The binder in this tutorial covers a patch of helix, strand and loop on an ArnR1-like winged helix-turn-helix domain-containing protein from Methanosarcinales. The surface mixes charged and polar side chains with a few hydrophobic ones. All structures and outcomes here come from computation, and none has been measured.

The target sequence is: MEVNTSTGVILKLVEFLKEIHSKELLEITKKLKETFEIQLYAYKVDYTGKINSADYWNDISLLASSDLIKLTGDNPKLSITDRGLNTIQELELELPTQINEVLPQISQRG

The binder is a nanobody, and it starts as: QVQLVESGGGLVQAGGSLRLSCAASGSTISDYMMGWYRQAPGKQRELVAAINPGGNASYADSVKGRFTLSRDNAKNTVYLQMNSLKPEDTAVYYCNVLQYDEYWGQGTQVTVSS

The predicted pose of the binder on its target:
């Protein structure tokens, strides 16, 4: 089943990346939206030059409160839980093929 | 630049309560996920609670059911209500924006005596 939600995209990205800092994943989602014109988030640039999206953090919180991902550390890393893995398997979630083709390049940046 | 000031810490006996405040100035925090962290001597700083822009909070297992994180966006402030405090909750408590990790305030000391 190909993902069609922002939460599904996030969950699959965290599964593939194993561990990723939350701010780094935010940047990856922006790059994916720009590259593939997929519907993810609206992004704003703050006064420090960093991007932000309130909807991204709402999705992170939803996934964490559902025990699909876990946040650890003081620059929190995201990792997938056993429940997250089972959810992916049960729903047979897959990223679009075009995104899958660039995932190796993304993982080498982290 | 966002400035975050933690307050509300102190010395309490086990079983007691404290309410910590994190007041932000210089920029609004309403669109950011905010976290409370703690660091005991000799230990790494750990995330204890986080709250999204929508007001939904998540908690570390060690504090679930005892701590409540809330936000008041009109006052640009987040609060950590700490109940049923234990000696192992003793630490300096810090707040921060989850995506920021370069700058930390002085924190607020919480000391729980047995």
């Amino acid at each position: 089943m190909e993902v069609n939600t922002s939460t599904g995209v996030i969950l699959k990205l965290v599964e593939f990346l194993k561990e990723i800092h939350s701010k780094e994943l935010l940047e990856i989602t922006k790059k994916l939206k720009e590259t593939f014109e997929i519907q993810l988030y609206a992004y704003k640039v703050d006064y420090t030059g960093k991007i932000n999206s309130a909807d991204y953090w709402n999705d992170i919180s939803l996934l964490a409160s559902s025990d699909l991902i876990k946040l650890t550390g003081d620059n929190p890393k995201l990792s997938i839980t056993d429940r997250g893995l089972n959810t992916i398997q049960e729903l047979e979630l897959e990223l679009p093929t075009q995104i899958n083709e660039v995932l190796p390049q993304i993982s080498q940046r982290g | 630049q966002v400035q975050l000031v933690e307050s509300g810490g102190g010395l309490v006996q086990a079983g007691g309560s404290l309410r910590l405040s994190c007041a932000a100035s210089g920029s609004t925090i309403s669109d950011y996920m905010m976290g409370w962290y703690r660091q005991a001597p000799g230990k790494q700083r750990e995330l204890v609670a986080a709250i999204n822009p929508g007001g939904n909070a998540s908690y570390a297992d060690s504090v679930k059911g005892r701590f409540t994180l809330s936000r008041d966006n009109a006052k640009n402030t987040v609060y950590l209500q700490m109940n049923s405090l234990k000696p192992e909750d003793t630490a300096v408590y810090y707040c921060n924006v989850l995506q920021y990790d370069e700058y930390w305030g002085q924190g607020t000391q919480v000391t729980v005596s047995s």

Numbering runs sequentially along each chain rather than by an antibody scheme. Every edit is made to the binder's parent sequence, meaning the best design so far. CDR1, CDR2 and CDR3 are the nanobody's binding loops.

## Positions 52 and 99

Would Asn52Gln with Gln99Leu help or hurt the predicted interaction? Hurt, badly. In the parent sequence, Asn52 in CDR2 hydrogen-bonds to target Asn58 and Ser61, and Gln99 in CDR3 to target Trp57 and the Ile51 backbone. Leucine cannot make such side-chain bonds, but the variant has no reliable pose, and either edit could be responsible.

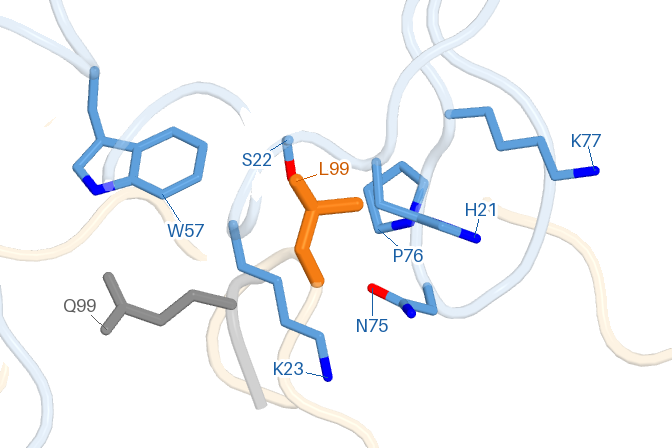
Gln99Leu laid onto the earlier pose, with the old side chain gray, the new one orange and target residues, including Lys23 and Trp57, blue. Only one of the repeated predictions is pictured each time, with dashes for its possible hydrogen bonds; the discussion ignores those that don't recur across predictions.

## Positions 32 and 100

Do Tyr32Lys and Tyr100Trp weaken or strengthen the modelled grip? They weaken it greatly. The tyrosines, in CDR1 and CDR3, both hydrogen-bond to target Asp46. Removing their hydroxyls together may matter, though the variant's placement is too uncertain to tell.

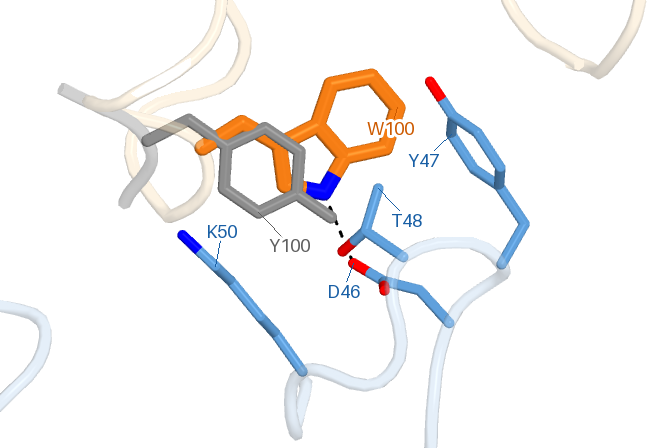
Tyr100Trp beside target Asp46, Tyr47 and Lys50.

## Positions 27 and 100

What happens to predicted binding with Ser27Ala and Tyr100Val? It goes down. Ser27 in CDR1 rests against target Tyr47, while Tyr100 lies along target Lys50. Both replacements are smaller and nonpolar, but no dependable pose emerges to show which is costly.

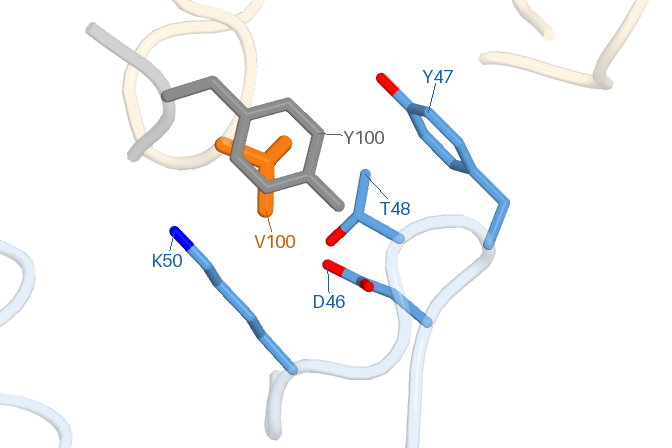
Tyr100Val near target Asp46 and Lys50.

## Position 32

Should Tyr32His bind worse than the parent sequence? No, it is predicted to bind about the same. Histidine keeps the hydrogen bond to target Asp46 and leans on Asp46 and Tyr47 instead of target Asn52. Another polar ring apparently serves as well, and the edit is not kept.

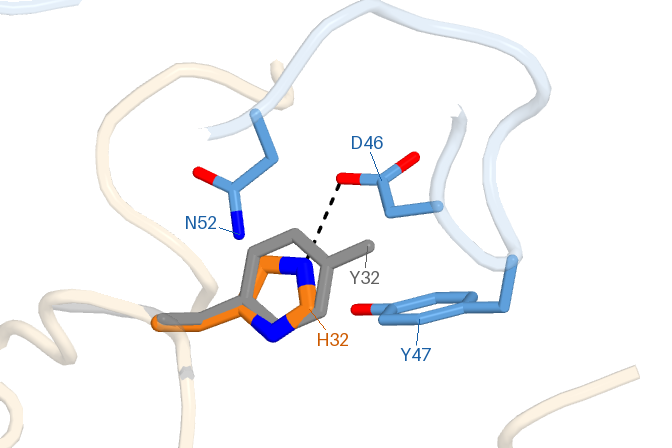
Tyr32His with target Asp46, Tyr47 and Asn52.

## Position 54

Would Gly54Glu be a stronger or a weaker candidate? Far weaker, by prediction. Gly54 in CDR2 hydrogen-bonds through its backbone to target Asn58, and the variant cannot be placed with confidence. A long, charged side chain may be hard to accommodate so close to the helix.

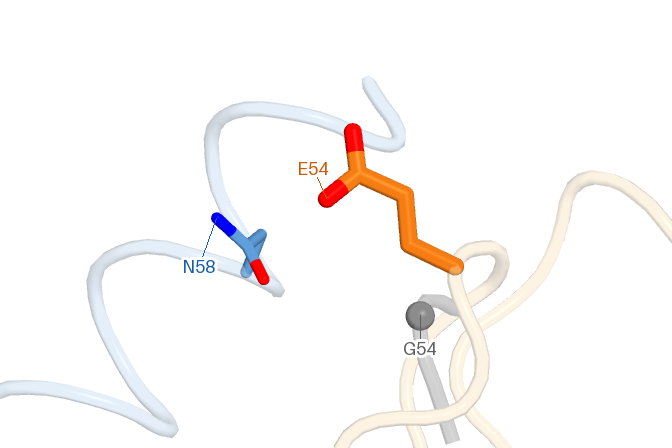
Gly54Glu next to target Asn58.

## Position 98

Would Leu98Phe help or hurt the modelled interaction? Help, by a wide margin. Like leucine, this CDR3 phenylalanine sits against target Trp57 and Pro76, but its broad ring plausibly fits those rings better. Binder Glu102 gains a salt bridge to target Lys50, and framework Tyr37 a hydrogen bond to the target's Gly73 backbone, while binder Gln99 loses touch with Trp57. Leu98Phe joins the parent sequence.

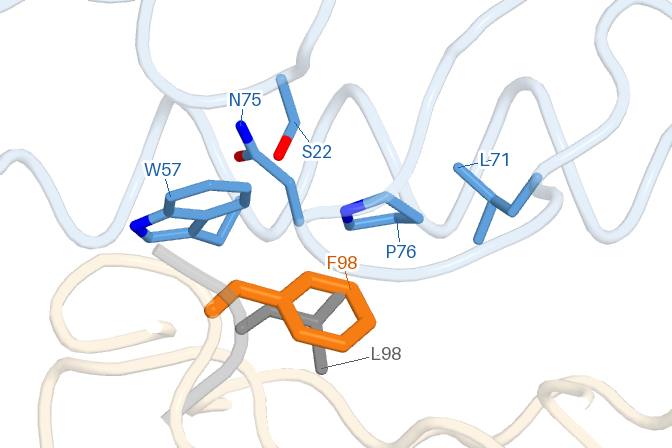
Leu98Phe with target Trp57 and Pro76.

## Positions 58 and 100

Do Ser58Ala and Tyr100Glu loosen or tighten the predicted grip? They loosen it. Ser58 in CDR2 only grazes target Ala64, and alanine makes no lasting contact. Glu100 gives up the bond to target Asp46 and forms a salt bridge with target Lys50, which binder Glu102 loses. The new charge may merely take over an existing pairing, though neither edit is isolated.

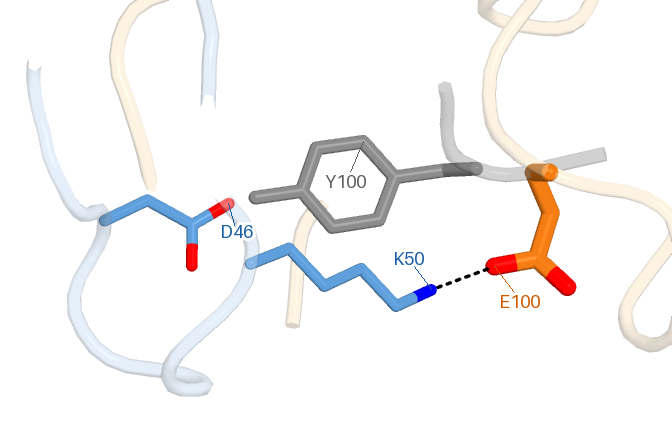
Tyr100Glu with target Asp46 and Lys50.

## Position 102

What happens to binding in the Glu102Trp variant? It is expected to fall sharply. A bulky, neutral ring cannot replace this CDR3 glutamate's salt bridge to target Lys50. That loss may explain why no convincing pose appears.

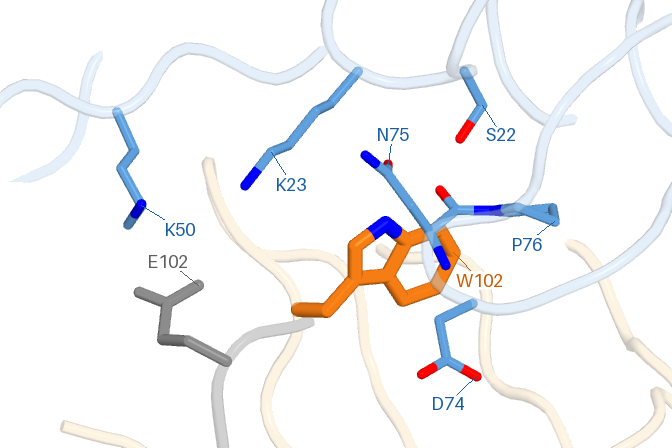
Glu102Trp laid onto the earlier pose, near target Lys23 and Lys50.

## Positions 52 and 54

Should Asn52Tyr with Gly54Asn bind worse than the parent sequence? No, the prediction is about level. Tyr52 trades a hydrogen bond to target Asn58 for packing along target Trp57, Ile60 and Ser61. Asn54 keeps the backbone bond to Asn58 and adds one from its side chain, while binder Phe98 loses target Pro76. Gains and losses may cancel, and neither edit is kept here.

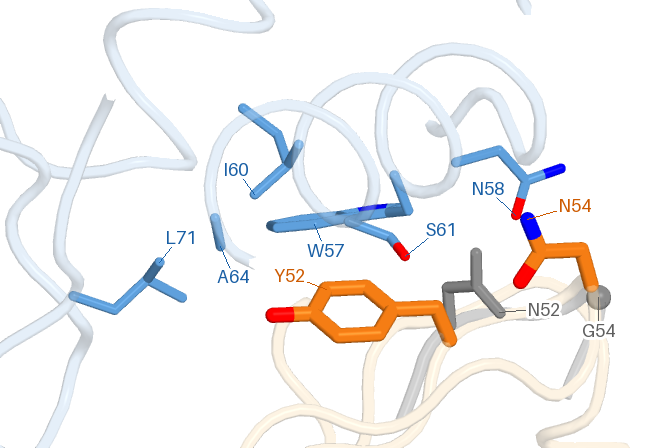
Asn52Tyr and Gly54Asn against target Trp57, Asn58, Ile60 and Ser61.

## Position 56

Is Asn56Gly a stronger or a weaker candidate? Neither, as the two are computed to be roughly equivalent. Asn56 in CDR2 just brushes target Ser61, whereas glycine hydrogen-bonds to it through the backbone. The new bond brings no clear benefit, so asparagine stays.

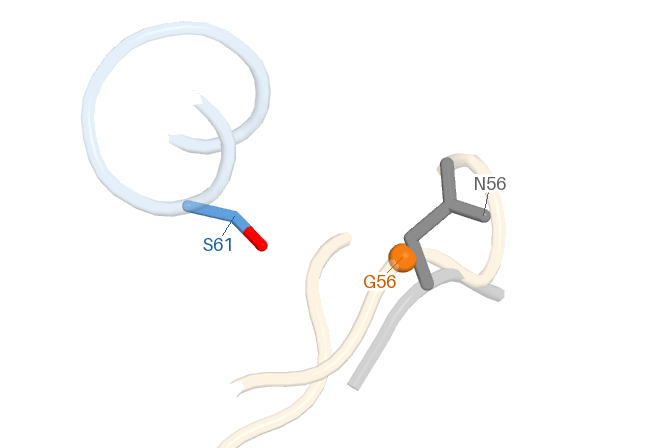
Asn56Gly beside target Ser61.

## Position 53

Would Pro53Ala help or hurt the predicted interaction? Hurt, severely. Pro53 in CDR2 nestles against target Ala54 and Trp57, and the variant lacks a trustworthy pose. Proline probably supplies both a snug nonpolar surface and a restraint on the loop's shape.

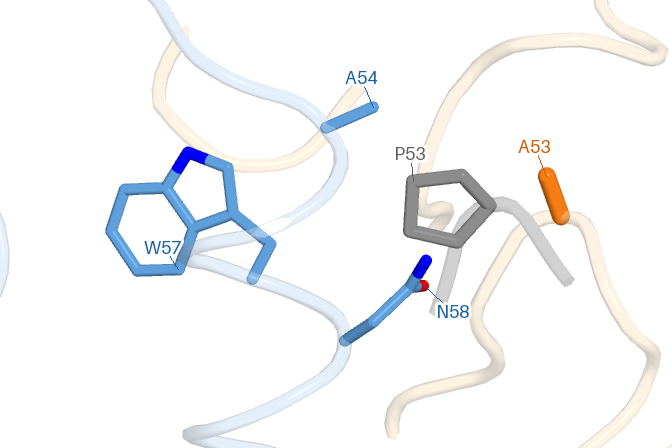
Pro53Ala near target Ala54 and Trp57.

## Positions 53 and 101

Do Pro53Ile and Asp101Asn weaken or strengthen the modelled grip? They weaken it greatly. Isoleucine is nonpolar but lacks proline's ring, and asparagine removes the charge that pairs Asp101 in CDR3 with target Lys23. The pose becomes uncertain, and either change could account for it.

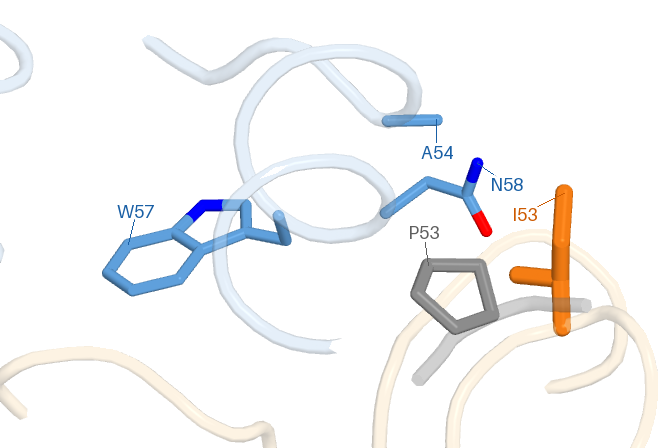
Pro53Ile near target Ala54, Trp57 and Asn58.

## Positions 54 and 100

What happens to predicted binding with Gly54Asn and Tyr100Met? It goes up. Asn54 retains the backbone bond to target Asn58 and adds packing and a side-chain hydrogen bond, as suits a pair of neutral amides. Met100 drops the bond to target Asp46 and scarcely reaches target Lys50, so tyrosine is evidently dispensable in this setting. The credit cannot be divided, and both edits enter the parent sequence.

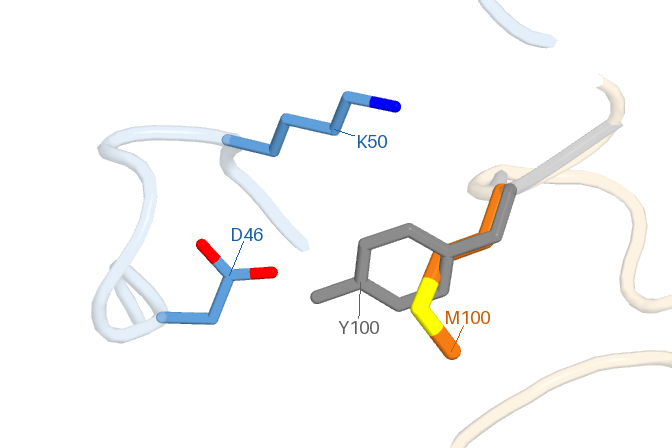
Tyr100Met with target Asp46 and Lys50.

## Position 102 again

Should Glu102Arg bind worse than the parent sequence? Yes, far worse in the model, which finds no settled pose. Arginine removes the salt bridge and puts a positive charge near target Lys50. Together with the tryptophan result, this suggests that the acid matters.

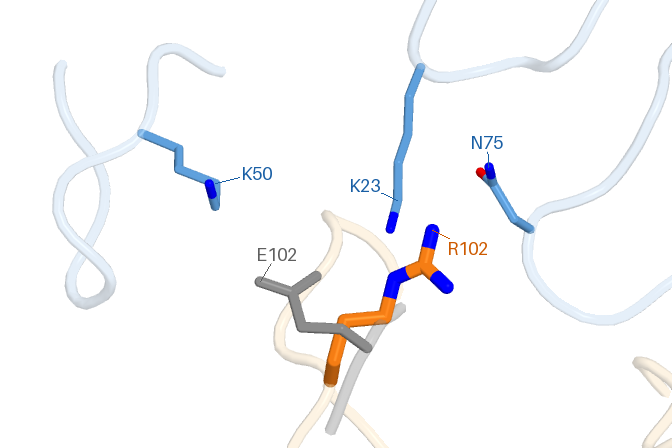
Glu102Arg near target Lys23 and Lys50.

## Position 33

Would Met33Ser be a stronger or a weaker candidate? Much weaker, the prediction says. Met33 in CDR1 stretches across target Trp57, Ile60 and Ser61, whereas serine hydrogen-bonds to target Asn58. The binder shifts, and its Asp31 loses the salt bridge to target Lys44. New polar bonds seem a poor substitute for methionine's hydrophobic reach.

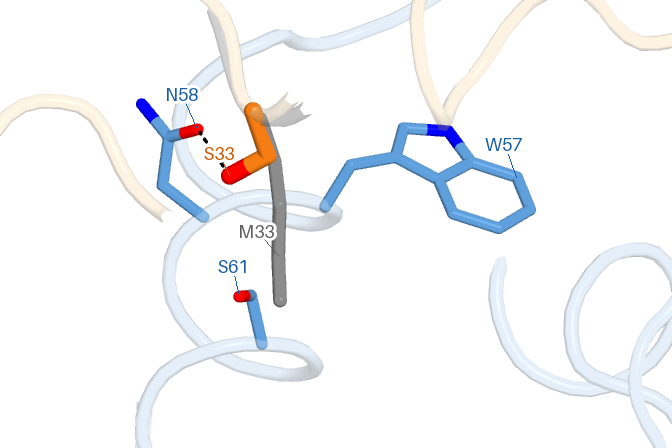
Met33Ser with the old binder laid onto the new pose, beside target Trp57, Asn58 and Ser61.

## Position 52

Would Asn52Ala help or hurt the modelled interaction? Help. Alanine gives up the hydrogen bonds to target Asn58 and Ser61 and only skims the helix. Binder Asn56, however, gains hydrogen bonds to target Ser61 and Ser65, so the smaller residue may let CDR2 settle more favorably. Asn52Ala is carried forward.

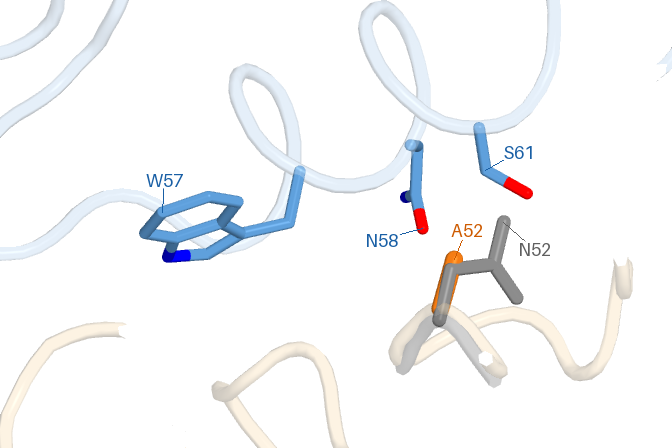
Asn52Ala facing target Trp57, Asn58 and Ser61.

## Position 58

Does Ser58Val weaken or strengthen the predicted grip? Neither, really. Binder Ser58 now rests on target Ala64 and Ser65, and valine extends that contact to Ser61. Meanwhile binder Met33 loses target Ile60, and Asn56 loses its backbone bond to Ser61. These changes may offset each other, and serine stays.

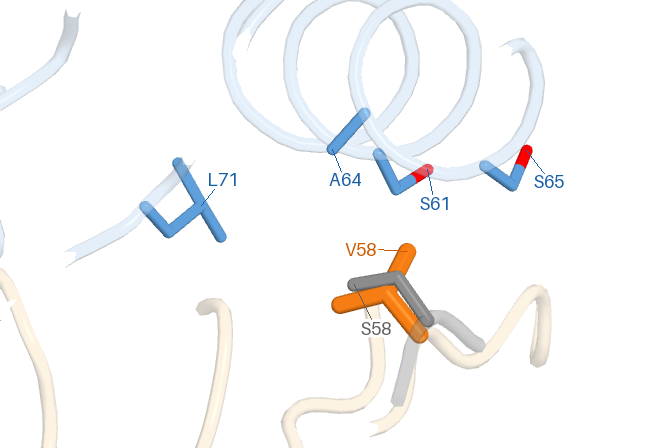
Ser58Val with target Ser61, Ala64 and Ser65.

## Position 98 again

What happens to binding in the Phe98Tyr variant? It is predicted to stay put. Tyrosine keeps the ring against target Trp57 and Pro76 and also touches target Asn75, which binder Asp101 stops packing against. The hydroxyl seems to add little, so phenylalanine remains.

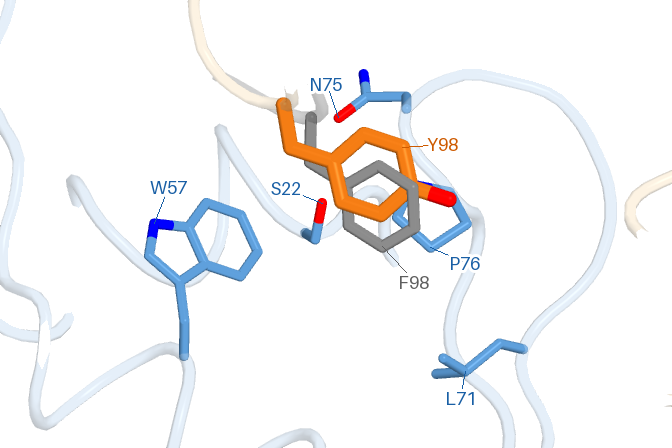
Phe98Tyr with target Trp57, Asn75 and Pro76.

## What the target wants

The best design carries Asn52Ala, Gly54Asn, Leu98Phe and Tyr100Met. It is predicted to bind far better than the start, with a confidently modelled interface.

Its sequence is: QVQLVESGGGLVQAGGSLRLSCAASGSTISDYMMGWYRQAPGKQRELVAAIAPNGNASYADSVKGRFTLSRDNAKNTVYLQMNSLKPEDTAVYYCNVFQMDEYWGQGTQVTVSS

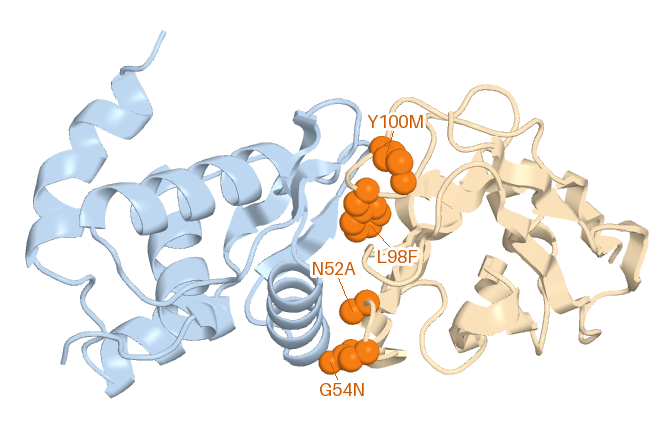
The final complex, with the target pale blue, the binder pale orange and side chains that differ from the start as orange spheres.

The predictions favor nonpolar packing around target Trp57, supplied by binder Met33, Pro53 and an aromatic ring at 98. Along the same target helix, they favor alanine over asparagine at binder position 52, with Asn54 beside target Asn58 and Asn56 bonding to target Ser61 and Ser65.

Around this core, binder Asp31, Asp101 and Glu102 pair with target Lys44, Lys23 and Lys50 respectively, although only Glu102 is tested alone. Framework Tyr37, Arg45 and Trp104 meet target Asp74. Binder positions 32, 56 and 58 each tolerate an alternative, and 100 need not be aromatic.

The predictions argue against replacing Pro53, shrinking Met33 to serine, putting glutamate at 54 or giving up the acid at 102. An added hydrogen bond or salt bridge is no guarantee of progress, so each edit is best judged by what happens to its neighbors as well.